# An antibody Fv against a sensory rhodopsin transducer

The target is a sensory rhodopsin transducer from Thermaceae, possibly just one domain of it.

Target sequence: MAETSTKSGAQTWFVPDGYLPARGPEGTYVGHDCVCLLNTTSQEARIWLDIYFEDQDPVEGLEVRLLPKRCLHLRMDKPEMLGGFEMPREVPYALRVRSSVPIVVQYSRLDVTQANMAFLSVMGFPQDEG

Starting heavy and light chains: VH: QVQLQESGPGLVAPSQSLSITCTVSGFSLTNFWLNWVRQPPGKGLEWLGMISGEGRTNYNSALKSRLSISKDNSKSQVFLKMNSLHTDDTARYYCARTQNMGLKYWGQGTTVTVSS VL: DIVLTQSPASLSASVGETVTITCRASGNVDDKVAWYQQKQGKSPQLLVYYGYFLADGVPSRFSGSGSGTQYSLKINSLQPDDFGSYYCQHTDDKPYTFGGGTKLEIK

The site spans a strand from V59 to R65, a short helix at P79 and E80, and a loop from G83 to E86. Binder residues are labelled heavy or light, and all others belong to the target. Numbering is sequential along each chain, without an antibody scheme.

Every structure and outcome here comes from computation, not from an assay. Each trial is compared with the parent sequence, the best design up to that point.

## CDR-H3 and the strand

Is heavy Q99L/N100W/M101T predicted to bind more tightly or more loosely? In CDR-H3, heavy Q99 hydrogen-bonds to the E60 backbone and touches L62. Heavy N100 bonds to the backbones of G61, E63 and G83, and heavy M101 meets G83.

Result: Much more loosely. The tryptophan reaches V64, R65 and M81, but the pose shifts and light D31 loses its salt bridge to R65. Bulk probably substitutes poorly for the asparagine's hydrogen bonds.

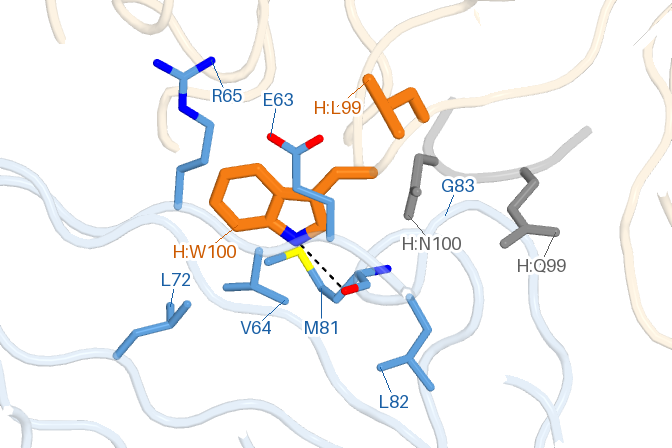
Heavy N100W and Q99L near E63, R65 and M81, with old side chains gray, new ones orange and target residues blue. Dashes in these pictures mark polar contacts in a single prediction; a bond that most other predictions lack is treated as absent in the text.

What is the net effect of heavy T98V with light Y52D/F53L? Heavy T98 in CDR-H3 grazes G83. In CDR-L2, light Y52 rests against R65, and light F53 against R46, E63 and R65.

Result: A net loss in predicted binding. Light D52 pairs with R65 while light D31 loses that bridge, so one ion pair replaces another. The leucine keeps the ring's neighbours but may cover them less well.

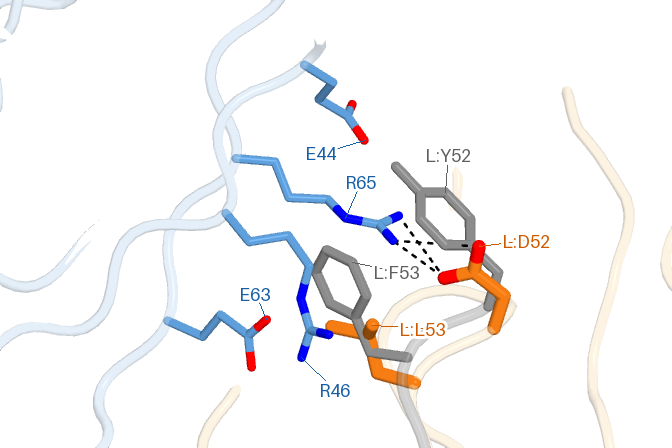
Light F53L and Y52D beside R46, E63 and R65.

## CDR-H2 and the E86 loop

How do heavy G53A/T98I and light F53Y affect complex formation? Heavy G53 in CDR-H2 bonds to E86 through its backbone, heavy T98 skims G83, and light F53 lies over R46, E63 and R65.

Result: Complex formation is predicted to be strongly disfavoured. No reliable pose emerges, so contacts cannot explain it, though the glycine's position may lack room for a side chain.

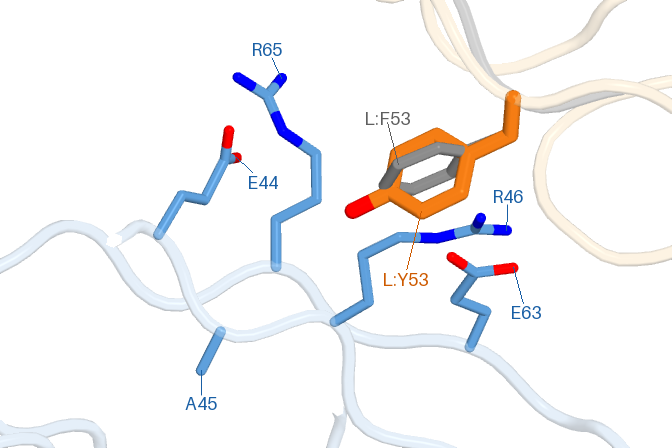
Light F53Y near R46, E63 and R65, with the variant laid onto the earlier pose.

Does heavy E54R with light Y49K send binding up, down or flat? Heavy E54 in CDR-H2 makes a backbone bond to E86 despite their like charges. Light Y49, in the framework, packs against E63 and hydrogen-bonds to it.

Result: Far down, in the prediction. The new residues form salt bridges with E86 and E63, but heavy R54 also approaches R23 and R89, and light F53 loses contact with E63. Repulsion and lost packing may outweigh the new pairs.

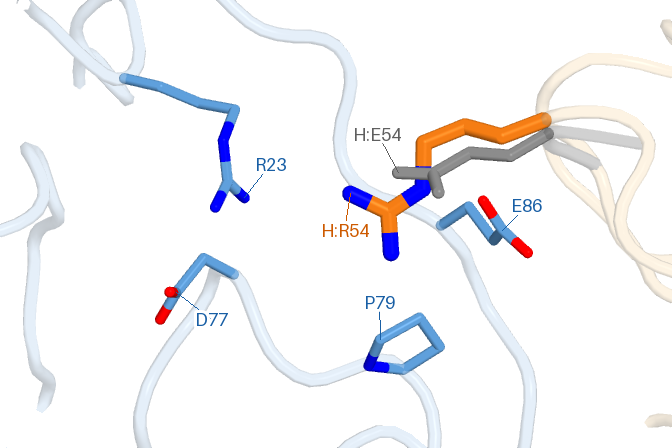
Heavy E54R near R23 and E86.

## Around E63 and Q56

Is heavy N100F with light Y49T a gain, a loss or a wash? Both original residues hydrogen-bond to E63, and heavy N100 also holds the G61 and G83 backbones.

Result: A predicted loss. The phenylalanine lies against V64 and R65, the threonine makes no lasting contact, and the pose moves. Losing both grips on E63 is a likely cause.

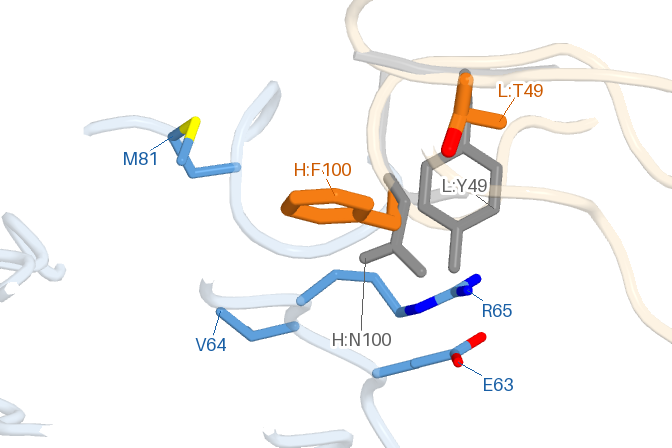
Heavy N100F and light Y49T near E63, V64 and R65, with the old binder laid onto the new pose.

Does heavy S28I/E54P make the binder stickier? Heavy S28 in CDR-H1 has no steady partner, and heavy E54 sits beside E86.

Result: Yes, it is predicted to be stickier, and it becomes the parent sequence. The isoleucine brushes Q56, heavy N31 gains a hydrogen bond to Q56, and the proline packs against E86. Either the wider contact or relief of repulsion could contribute.

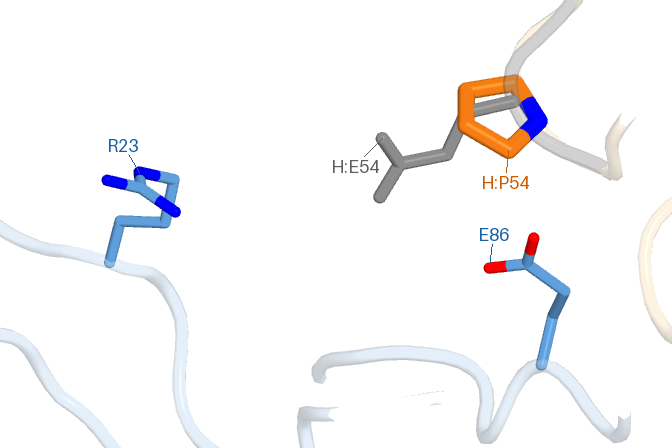
Heavy E54P near R23 and E86.

Is heavy N31Q/S52T/P54E a tighter or a looser binder? Heavy N31 in CDR-H1 bonds to Q56 and the E86 backbone and touches F85. In CDR-H2, heavy S52 grazes E86 and heavy P54 packs against it.

Result: Tighter in the model, and all three changes carry forward. The longer glutamine gives up one bond to E86 but reaches P88, while the threonine still only grazes E86. The glutamate returns with its backbone bond, suggesting that its charge is no serious liability.

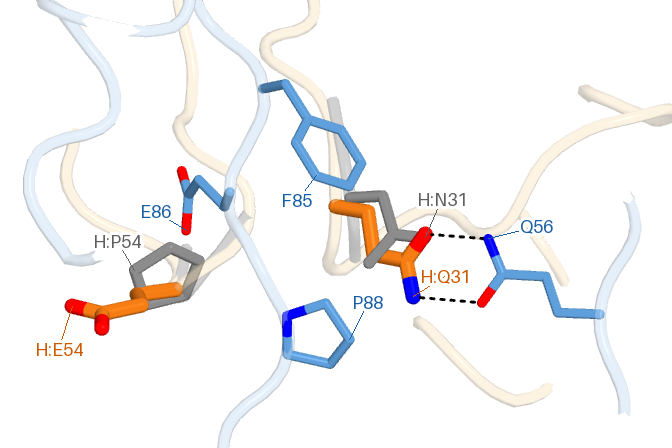
Heavy N31Q and P54E beside Q56, F85, E86 and P88.

## Contacts shared between the chains

What is the net effect of heavy G53P with light D30L/D31M? Heavy G53 bonds to E86. In CDR-L1, light D30 skims R65 and light D31 forms a salt bridge with it.

Result: A large predicted loss, with no dependable pose to inspect. Proline lacks a backbone NH to donate, and R65 loses its acidic partners, so either could matter.

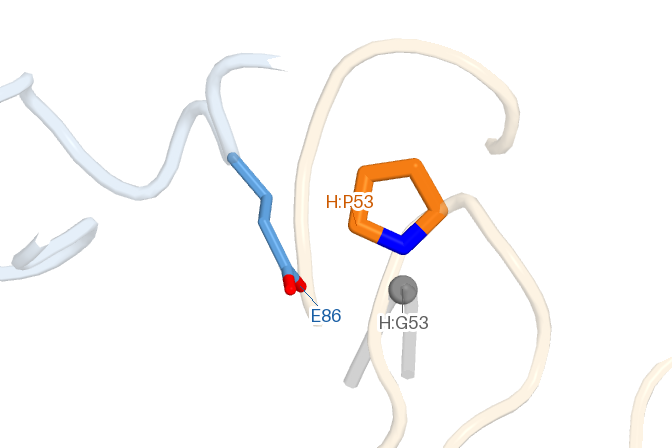
Heavy G53P beside E86.

How do heavy E54Y/M101N and light Y49H affect complex formation? The original residues contact E86, G83 and E63, respectively.

Result: It is predicted to be about unaffected, so the parent sequence stays. The tyrosine hardly reaches E86, but the asparagine keeps the backbone bond to G83, and the histidine both packs against E63 and bonds to it. Preserving those roles may be enough.

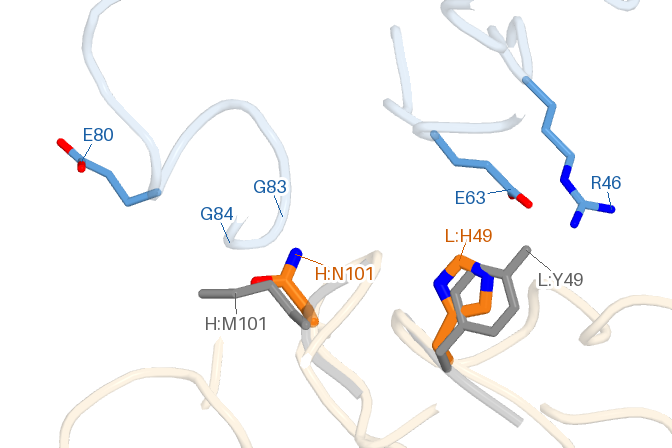
Light Y49H and heavy M101N near E63, E80 and G83.

Up, down or flat for heavy W33E/M101S with light F53H? Heavy W33 in CDR-H1 covers P79, E80, G84 and E86 and bonds to E86. Heavy M101 meets G83, and light F53 touches R46 and E63.

Result: Predicted binding goes sharply down. The serine keeps the G83 backbone bond and the histidine adds a bond to E63, but the glutamate only brushes G84. Replacing a broad ring with an acid near E80 and E86 is the likeliest cost.

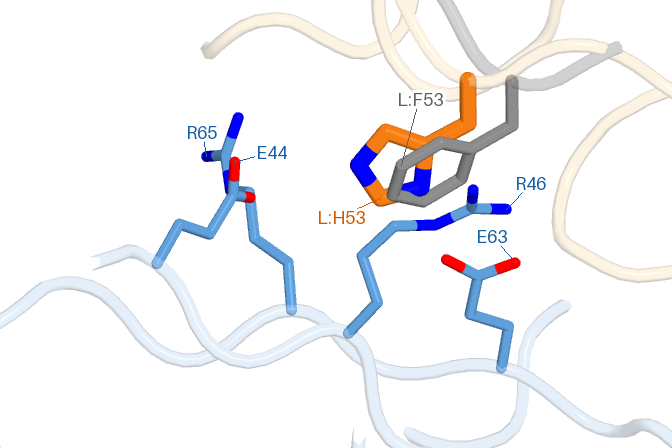
Light F53H beside R46 and E63.

## The strand from G61 to R65

Is heavy Q99F with light Y52D/Y96W a gain, a loss or a wash? Heavy Q99 bonds to the E60 backbone. Light Y52 bonds to E44 and rests on R65, while light Y96 in CDR-L3 has no steady partner.

Result: A predicted gain, giving a new parent sequence. The phenylalanine packs against G61 and L62, and the tryptophan stays off the target. Light D52 nears the like-charged E44 but bridges to R65, this time alongside light D31. Nonpolar packing and the added ion pair may both help.

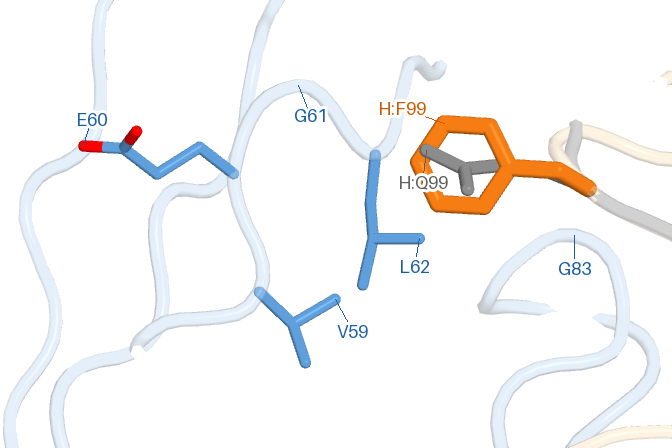
Heavy Q99F beside G61 and L62.

Does heavy G53D/F99Y/N100D make the binder stickier? Heavy G53 bonds to E86, heavy F99 covers G61 and L62, and heavy N100 links G61, E63 and G83.

Result: No, it is predicted to be far less sticky. No trustworthy pose shows why, though new acids near E86 and E63 would plausibly be repelled.

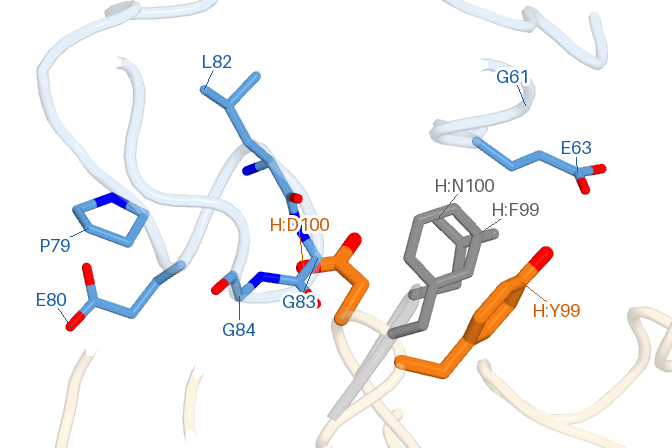
Heavy N100D and F99Y near G61, E63 and G83, with the variant laid onto the earlier pose.

## The flanks and centre of the site

Is heavy I28L/G53K with light F53L tighter or looser? Heavy I28 packs against Q56, heavy G53 bonds to E86, and light F53 spans R46, E63 and R65.

Result: Much looser, as modelled. Light L53 keeps its neighbours, but heavy L28 only grazes Q56. The lysine keeps the backbone bond and packs against E86, yet heavy E54 loses its own bond there and heavy Q31 leaves P88. A side chain here may disturb nearby contacts.

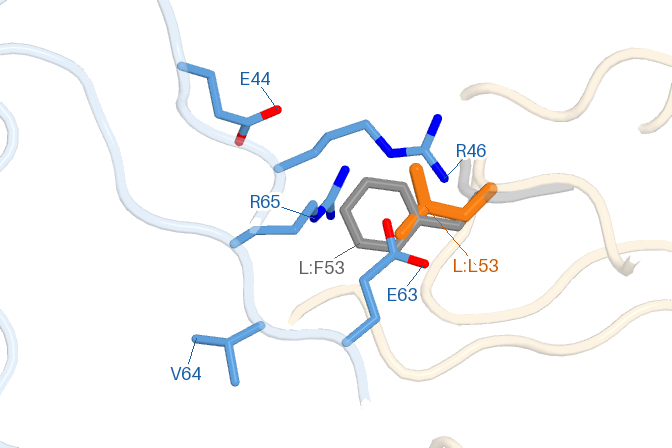
Light F53L beside R46, E63 and R65.

What is the net effect of heavy Q31N/N100K with light D52G? Heavy Q31 contacts Q56, F85, E86 and P88. Heavy N100 links the strand to G83, and light D52 pairs with R65.

Result: A large loss in predicted binding. The asparagine misses Q56 and P88, and the glycine leaves R65. The lysine trades the E63 backbone bond for a salt bridge, which apparently cannot offset these losses.

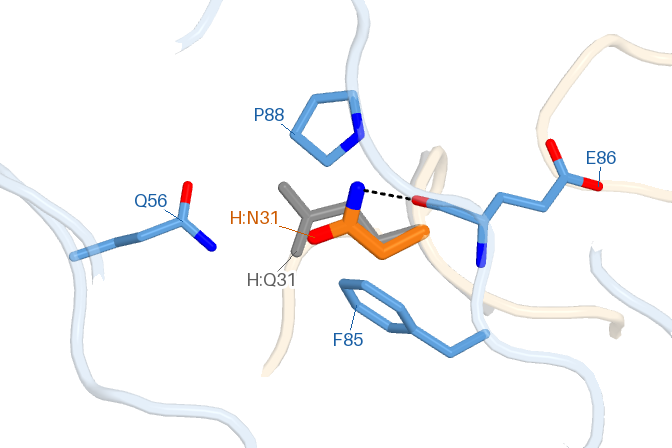
Heavy Q31N beside Q56, F85, E86 and P88.

How do heavy N100S and light D31Q/D52S affect complex formation? Heavy N100 bonds to G61, E63 and G83, and both light aspartates bridge to R65.

Result: It is predicted to be strongly disfavoured. Heavy S100 loses the G61 bond, light Q31 offers R65 only a hydrogen bond, and light S52 scarcely reaches it. Both the shorter reach and the missing charges probably count.

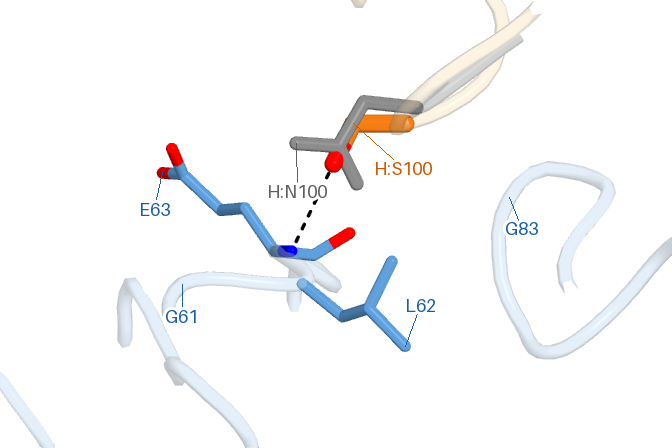
Heavy N100S beside G61, E63 and G83.

## What the target wants

The best design carries heavy S28I/N31Q/S52T/Q99F and light Y52D/Y96W. It is predicted to bind far better than the start, with a confidently modelled interface.

Final sequence: VH: QVQLQESGPGLVAPSQSLSITCTVSGFILTQFWLNWVRQPPGKGLEWLGMITGEGRTNYNSALKSRLSISKDNSKSQVFLKMNSLHTDDTARYYCARTFNMGLKYWGQGTTVTVSS VL: DIVLTQSPASLSASVGETVTITCRASGNVDDKVAWYQQKQGKSPQLLVYYGDFLADGVPSRFSGSGSGTQYSLKINSLQPDDFGSYYCQHTDDKPWTFGGGTKLEIK

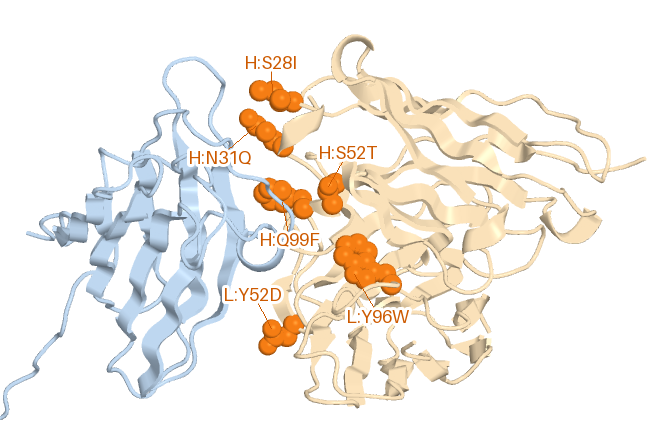
The final complex, with the target pale blue, the binder pale orange and side chains that differ from the start as orange spheres.

Changes always come in groups, so each position's role is an inference. The predictions favour keeping heavy N100 to bond to the target's backbone, heavy G53 beside E86, and heavy W33 across the helix and loop. Every variant replacing one of these, or light F53, fares worse.

They also favour aspartates at light 31 and 52 for R65, and a hydrogen-bonding ring at light 49 for E63. Phenylalanine at heavy 99 suits G61 and L62, while heavy I28 and Q31 extend the interface to Q56 and P88. Heavy 54 and 101 seem more tolerant, and the retained heavy E54 pairs with R23.

The predictions argue against any side chain at heavy 53, new acids facing E63 or E86, and giving up packing or backbone bonds merely to gain a salt bridge.